# Mutating an antibody against a PqqD family protein

The target is a PqqD family protein from a Gemmatimonadales bacterium.

Target sequence: MGSSTVYSRVPGIEVAPMQGESILFDPTTNRFCLLNDTAAAVWEHLANPATIEQISAELLIHFEAPAPAQVEQDVRAALEQFIELAFVAPEVAA

Starting antibody Fv (heavy chain H:, light chain L:, each numbered sequentially; target residues take no prefix): VH: EVQLQQSGAELVKPGASVKLSCTSSGFSFTDSIIQWVKQRPEEGLEWIGRIDLKTNSIKYDPKFQGKATITVDTSSNTAYLQLNSLTSEDTALYYCTRLDVDGGDILNYWGQGTLVTVSA VL: DIQMTQSPASLSASVGETVTITCRASGNIDNLLSWFQQKQGKSPQLLVYSASRLADGVPSRFSGSGSGTQYSLKINSLQPEDFGTYYCQHLTGSPRTFGGGTKLEIK

Predicted starting complex, target first:
Amino acid sequence: MGSSTVYSRVPGIEVAPMQGESILFDPTTNRFCLLNDTAAAVWEHLANPATIEQISAELLIHFEAPAPAQVEQDVRAALEQFIELAFVAPEVAA
Amino acid sequence: EVQLQQSGAELVKPGASVKLSCTSSGFSFTDSIIQWVKQRPEEGLEWIGRIDLKTNSIKYDPKFQGKATITVDTSSNTAYLQLNSLTSEDTALYYCTRLDVDGGDILNYWGQGTLVTVSA
Amino acid sequence: DIQMTQSPASLSASVGETVTITCRASGNIDNLLSWFQQKQGKSPQLLVYSASRLADGVPSRFSGSGSGTQYSLKINSLQPEDFGTYYCQHLTGSPRTFGGGTKLEIK
Repeated sequence: MGSSTVYSRVPGIEVAPMQGESILFDPTTNRFCLLNDTAAAVWEHLANPATIEQISAELLIHFEAPAPAQVEQDVRAALEQFIELAFVAPEVAA
Repeated sequence: EVQLQQSGAELVKPGASVKLSCTSSGFSFTDSIIQWVKQRPEEGLEWIGRIDLKTNSIKYDPKFQGKATITVDTSSNTAYLQLNSLTSEDTALYYCTRLDVDGGDILNYWGQGTLVTVSA
Repeated sequence: DIQMTQSPASLSASVGETVTITCRASGNIDNLLSWFQQKQGKSPQLLVYSASRLADGVPSRFSGSGSGTQYSLKINSLQPEDFGTYYCQHLTGSPRTFGGGTKLEIK
């Protein structure tokens, strides 16, 4: 994953609450993902296309995470999961 | 463009309290962070604390715990700073500043400052 | 708590010179560092955010650099309007402390 790569939500992914957490669901593939706190924050930020750097900065400023390097790793992990499920796609220009 | 309008200068007696206001124009106030900064005459900037309206989190520098109280009225886009038990050390210019994080860009707006003078 | 050590505390330079101001953080702030300029009698104004990104309207003679705990603001070809006091601030966690400031006087 490139740090300059812009990621965006795939259209049509639904969000549903589940006992204090959220689930992303794709009704066309029946794939789903339970969102932990980091993944939920990443998904929320992707309401607009964004890079890993942009998402990480917002998380550090608003949520005051104690380990900046760990925040970036967690963002990458969440994006990788979303890409594998086809919930998020990269918009890197060639 | 966001503009911050602060309340007028205050002249107060030692031991009193004062409540300063900071009203923000523009959209997305409830996604922003409002910070308060102290500057004594001919001195540097001291961070007092902030309220993060996106997370509803309030934090203070330990030096200002018990001295300062930050509150907000979201219906009027106004943040407040209350200073208690005033002494001559509290004589200063007090700034509010608004921090917006917009797609990785950091935007930082400053009010004009409110002078608080504590005199016998 | 992260403390910011800013140096020098004061600096005199001539128009046309290049100066560098530094801030050292007591812990890693992951480039979440802002630089502000405060002219006499005015509110501070943002110059640089995220260590190296210029705020809108800031002349390109200003540049920020650094990573981890070591950060610098460089001003190329000083102009008369550049005098004032410069501050750094980190945005990693709380308290979001400022450096002690650098008063820049133009000879």

Every structure and outcome here is a computed prediction, and no binding was measured.

## 1. What does H:G103→P do?

Result: The mutation is predicted to be neutral. In CDR-H3, glycine only grazes Q54, and proline just brushes Q54 and P49. The loop seems to tolerate a stiffer residue here, but the starting design remains the incumbent.

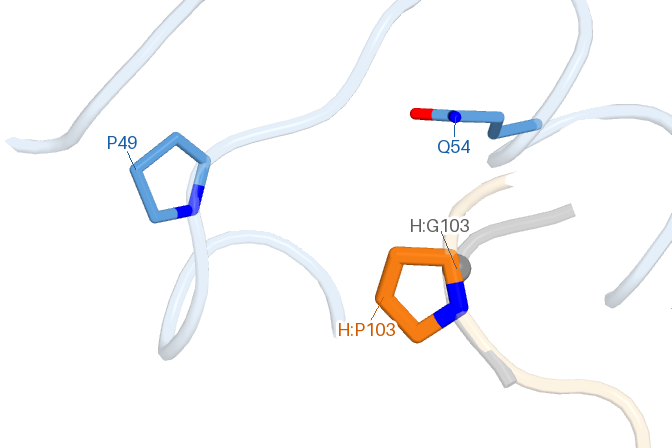
H:G103→P near P49 and Q54, with the old side chain gray, the new one orange and target residues blue. In every panel, a dashed line is a polar contact in that particular model; the discussion ignores those that don't recur across predictions.

## 2. How do H:I33→M, H:R50→K and L:G93→N fare?

Result: The mutant ranks level with the incumbent and is set aside. Methionine packs against I61 where isoleucine met H62, and lysine preserves arginine's salt bridge to E64. L:N93 lightly touches E64 and A65, while L:L91 slips off I61.

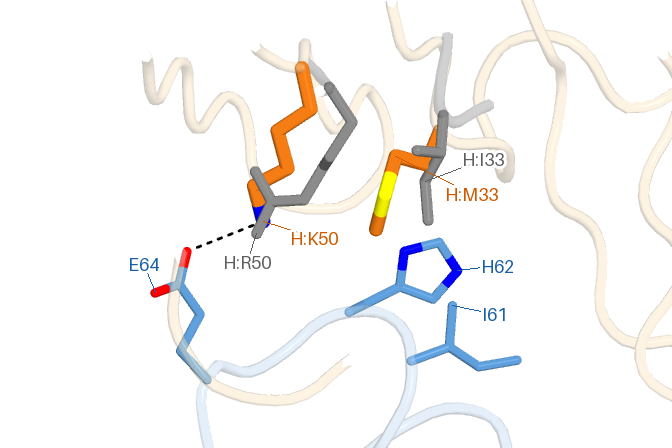
H:I33→M and H:R50→K with I61, H62 and E64.

## 3. What about H:V101→T, H:G103→P and L:G93→N?

Result: This mutant ranks higher and becomes the incumbent. Valine at H:101 packed against the helical residues E58 and I61. Threonine, similar in shape, keeps I61 and adds a hydroxyl, forming hydrogen bonds with E58 and H62.

L:N93 now packs on E64 and hydrogen-bonds to the A65 backbone, while H:P103 only skims Q54. The new polar contacts plausibly drive the gain, though neither is tested alone.

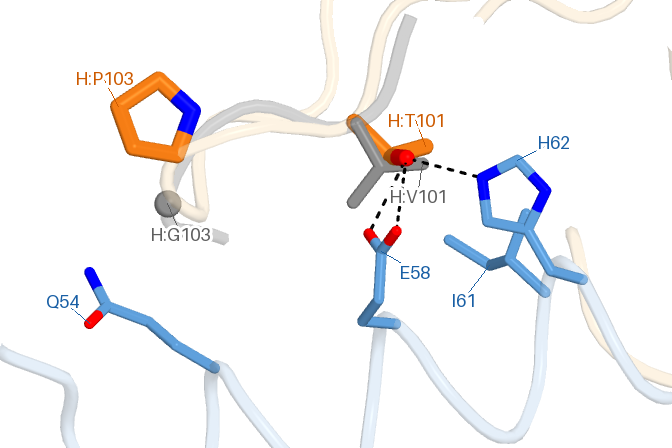
H:V101→T and H:G103→P with Q54, E58, I61 and H62.

## 4. What follows from H:K59→R, H:G104→E and L:R53→Y?

Result: The combination is predicted to be harmful. Arginine turns a glancing contact with E64 into a salt bridge, but H:E104 merely brushes Q54, as glycine did, and L:Y53 loses a faint contact with E53. The added ion pair is evidently not enough.

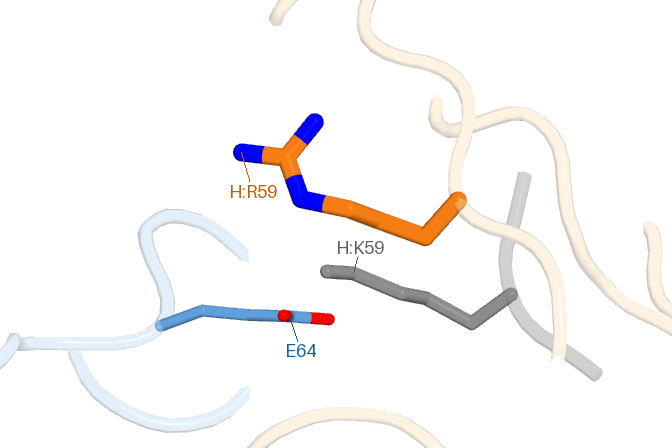
H:K59→R beside E64.

## 5. What does H:G104→M do alone?

Result: It scores below the incumbent. Methionine packs on Q54, which glycine hardly reached, so the contacts do not explain the drop. CDR-H3 may need glycine's backbone freedom here.

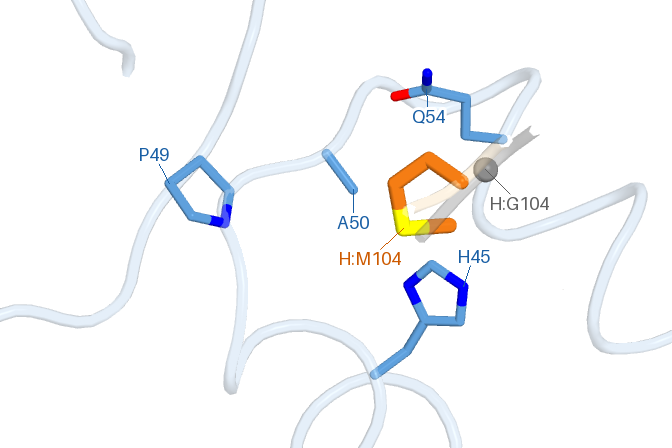
H:G104→M with H45, P49, A50 and Q54.

## 6. How do H:T101→S, H:G104→K and L:L91→F fare?

Result: The mutant ranks far lower, and the model cannot place it reliably on the target. Serine lacks the methyl group that may help threonine pack on I61, phenylalanine adds bulk near that same residue, and H:G104 is again replaced. Any of these could contribute.

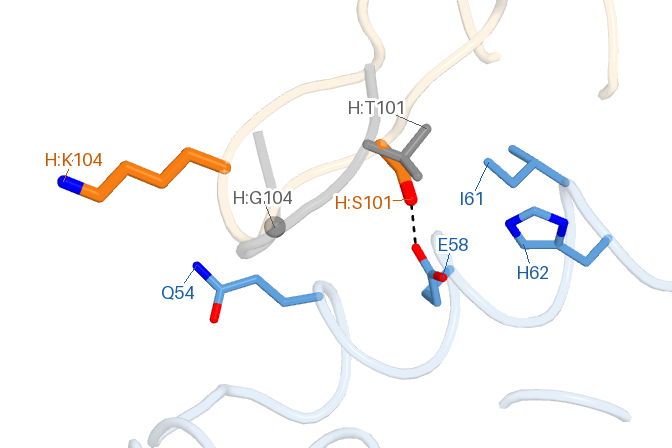
H:T101→S and H:G104→K with Q54, E58, I61 and H62.

## 7. What about H:T101→V, L:S94→T and L:R96→W?

Result: The set is predicted to be strongly deleterious, leaving the binding geometry uncertain. Valine cannot make threonine's side-chain hydrogen bonds to E58 and H62, and tryptophan cannot form arginine's salt bridge to E64. L:S94, hydrogen-bonded to E64, changes too, so the cause is unresolved.

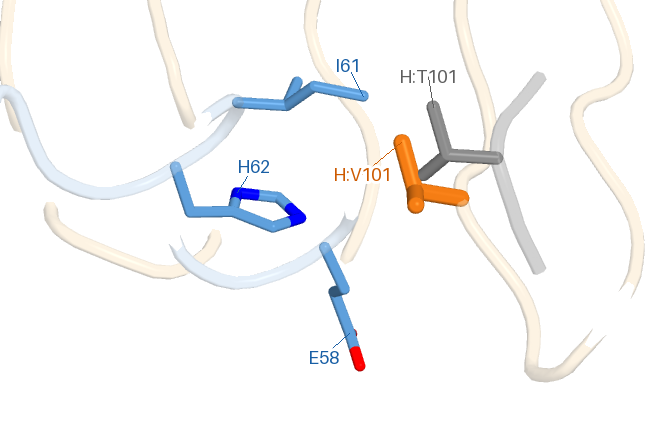
H:T101→V with E58, I61 and H62.

## 8. What follows from H:R50→D, L:L32→I and L:L91→A?

Result: The mutant scores far below the incumbent, with no dependable docked structure. Aspartate replaces E64's salt-bridge partner with a like charge, probably a repulsive one. The light-chain mutations may also disturb the nonpolar fit, since L:L32 covered A57, L60 and I61, and L:L91 lay near I61.

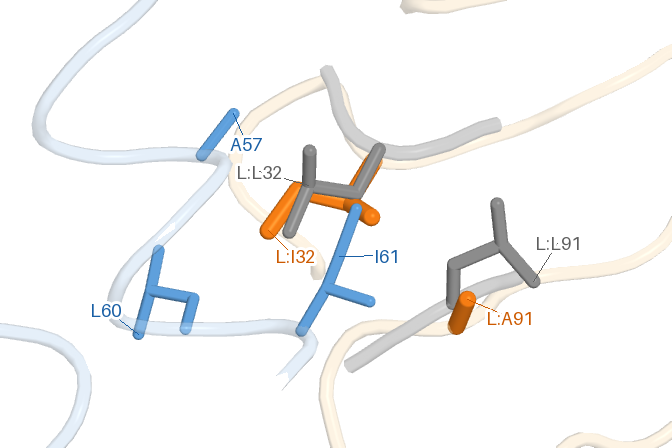
L:L32→I and L:L91→A with A57, L60 and I61, laid onto the earlier design's pose.

## 9. How do H:D102→K, L:D30→Y and L:T92→L fare?

Result: The mutant is predicted to bind more tightly, and all three mutations carry forward. Aspartate at L:30 only grazed L60 and P68, whereas tyrosine packs against P68 and A69. L:92 trades a faint E64 contact for packing on P68. Larger, less polar side chains seem to suit this hydrophobic patch.

H:K102 comes just within reach of E44 and E58, probably a better charge match than aspartate, which had no stable contact. H:T101 loses its E58 hydrogen bond but gains packing on H62.

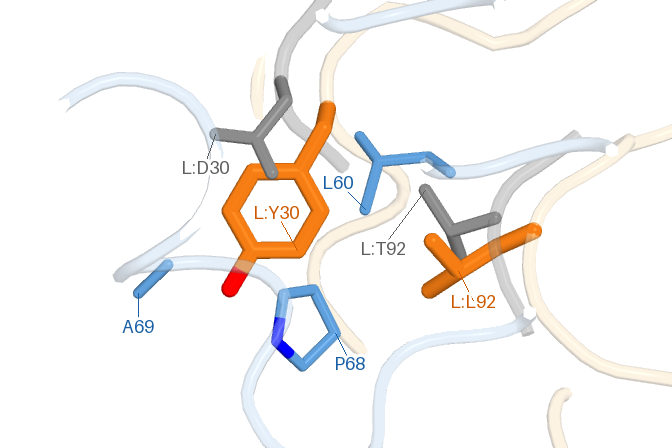
L:D30→Y and L:T92→L with L60, P68 and A69.

## 10. What about H:D52→N, H:I106→L and L:R53→N?

Result: Conservative as the heavy-chain swaps look, the mutant ranks far lower. H:D52 packed on H62 and hydrogen-bonded to it, while asparagine bonds only to its backbone. H:L106 loosens the packing on I61, and L:N53 loses a light touch on Q54. H:T55 also leaves H62, and L:N93 loses its A65 bond, suggesting a broadly poorer fit.

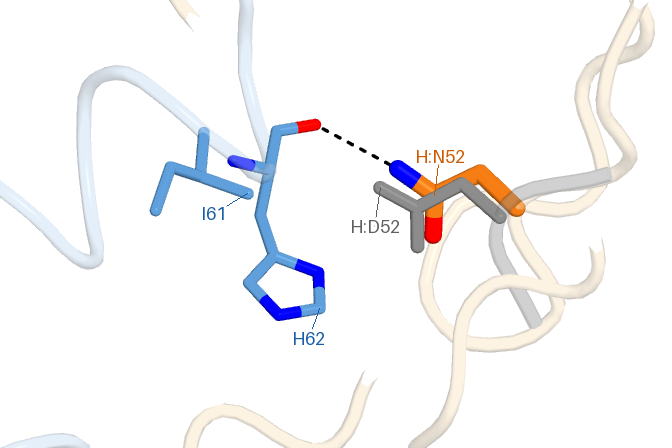
H:D52→N with I61 and H62.

## 11. What follows from H:D100→N, H:T101→V and L:S94→T?

Result: The combination is predicted to be deleterious. Valine still packs on E58 and I61 but gives up H62, a plausible cost. L:T94 keeps serine's hydrogen bonds to E64, and neither residue at H:100 steadily touches the target. Elsewhere H:P103 reaches H45, but H:I106's packing on I61 and L:N93's bond to A65 disappear.

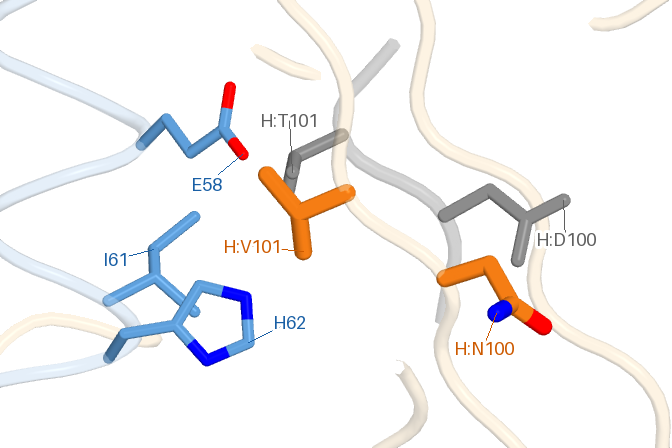
H:T101→V and H:D100→N with E58, I61 and H62.

## 12. How do H:I33→T, H:G104→Y and L:Y30→R fare?

Result: They are predicted to be very harmful together, and no trustworthy complex emerges. Threonine shrinks a side chain that packed on H62, arginine brings charge to the spot facing P68 and A69, and a bulky ring replaces the loop glycine. Their effects cannot be separated.

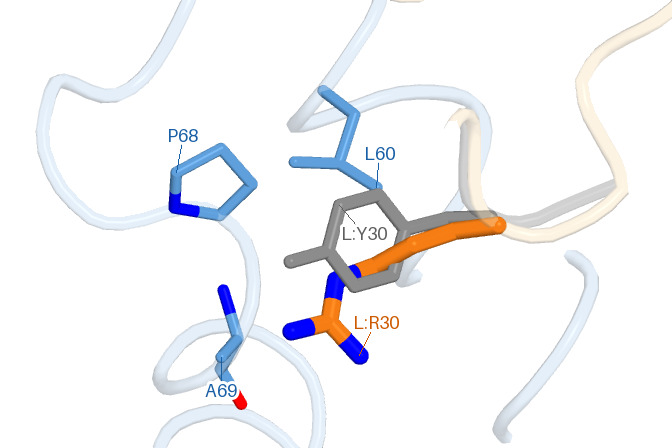
L:Y30→R with L60, P68 and A69, laid onto the earlier design's pose.

## 13. What about L:Y30→I, L:L32→I and L:N93→V?

Result: The mutant is predicted to bind much more weakly. L:I30 packs on L60 instead of P68 and A69, and L:V93 loses the A65 hydrogen bond and most contact with E64. L:I32 keeps leucine's partners. H:I106 leaves I61, and new packing on H45 and Q54 does not compensate. Hydrophobicity alone appears insufficient.

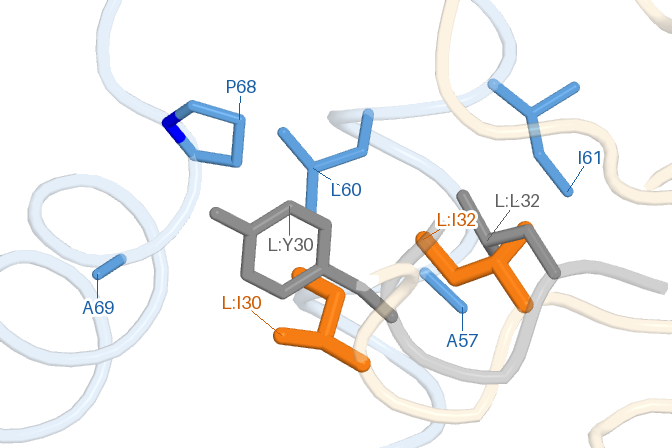
L:L32→I and L:Y30→I with A57, L60, I61, P68 and A69.

## 14. What follows from H:D31→R, H:K102→R and L:L32→E?

Result: The mutant scores far below the incumbent. H:R31 gains a salt bridge to E44, as does H:K59 to E64, while H:R102 makes no lasting contact. L:E32 holds only L60, losing A57 and I61. L:L91 and L:R96 also stop packing on I61, and the A65 bond goes. A charge against this nonpolar helix face is a likely liability.

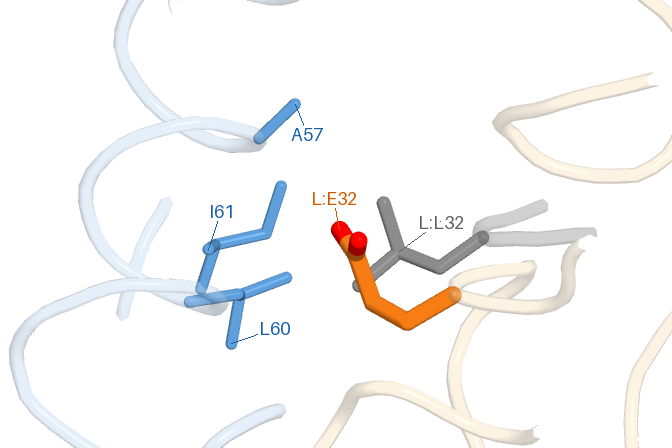
L:L32→E with A57, L60 and I61.

## 15. What does L:R96→L do alone?

Result: The mutation is predicted to be harmless, and the incumbent stays. Arginine in CDR-L3 packed on I61, hydrogen-bonded to its backbone and paired with E64. Leucine does none of this, and L:N93 loses its A65 bond too. Arginine's contacts may barely repay the cost of burying its charge.

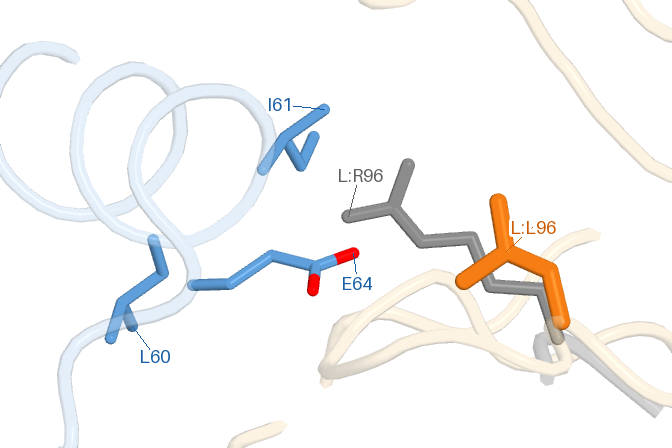
L:R96→L with L60, I61 and E64.

## 16. What does L:R96→W do alone?

Result: It is predicted to be beneficial and joins the incumbent. Tryptophan gives up arginine's polar contacts but packs on I61, which leucine did not. A broad, uncharged ring may fill this space better.

Nearby, H:K59 packs on E64, and H:T101 and the H:K102 backbone hydrogen-bond to E58, although some packing on H62 and N48 is lost. Mutant 7 carried the same mutation, so its collapse probably involved the accompanying changes or the earlier background.

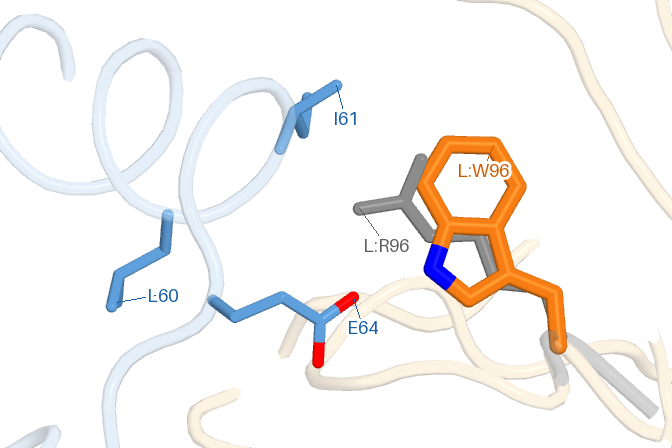
L:R96→W with L60, I61 and E64.

## 17. How do H:T55→K, H:K102→Y and L:Y30→L fare?

Result: The mutant ranks lower. H:K55 keeps F63 and adds H62, while H:K54 loses H62. H:Y102 retains the backbone bond to E58, and L:L30 adds L60 to P68 and A69. These contacts offer no clear explanation, though losing a positive charge near E58 could matter.

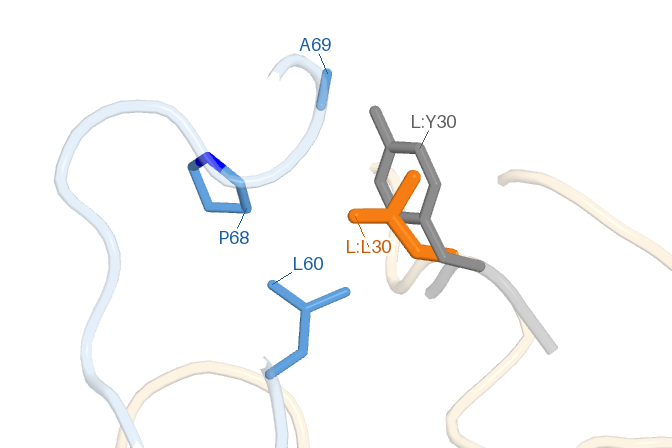
L:Y30→L with L60, P68 and A69.

## What does this target want from a binder?

The best design is mutant 16, which ranks far above the start and has a confidently predicted interface. It carries H:V101→T, H:D102→K, H:G103→P, L:D30→Y, L:T92→L, L:G93→N and L:R96→W.

Final sequence: VH: EVQLQQSGAELVKPGASVKLSCTSSGFSFTDSIIQWVKQRPEEGLEWIGRIDLKTNSIKYDPKFQGKATITVDTSSNTAYLQLNSLTSEDTALYYCTRLDTKPGDILNYWGQGTLVTVSA VL: DIQMTQSPASLSASVGETVTITCRASGNIYNLLSWFQQKQGKSPQLLVYSASRLADGVPSRFSGSGSGTQYSLKINSLQPEDFGTYYCQHLLNSPWTFGGGTKLEIK

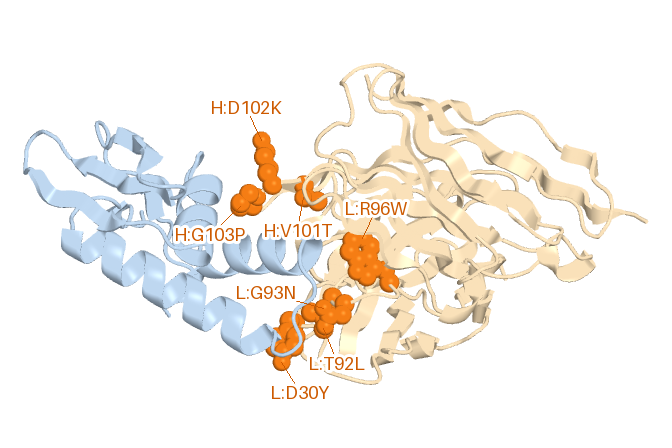
The final complex, with the target pale blue, the binder pale orange and side chains that differ from the start as orange spheres.

The predictions favor hydrophobic cover for the target's helical surfaces: tryptophan at L:96 on I61, leucine at L:32 on A57 and L60, and tyrosine at L:30 with leucine at L:92 around P68. Of these, only the tryptophan's benefit is shown in isolation.

They also favor well-placed polar partners. H:T101 hydrogen-bonds to E58 and H62, and H:D52 to H62, with H:I33 packed alongside and H:K102 near E58. On the adjoining loop, E64 takes a positive charge at H:50 and a hydroxyl at L:94, while L:N93 bonds to the A65 backbone.

The predictions argue against replacing H:G104, since every mutant that does so ranks lower. More tentatively, they disfavor an acid at H:50, charge at L:30 or L:32, and loss of the hydroxyl at H:101. Extra salt bridges do not rescue the mutants that gain them, and the modelled fit around I61 and H62 appears to matter more.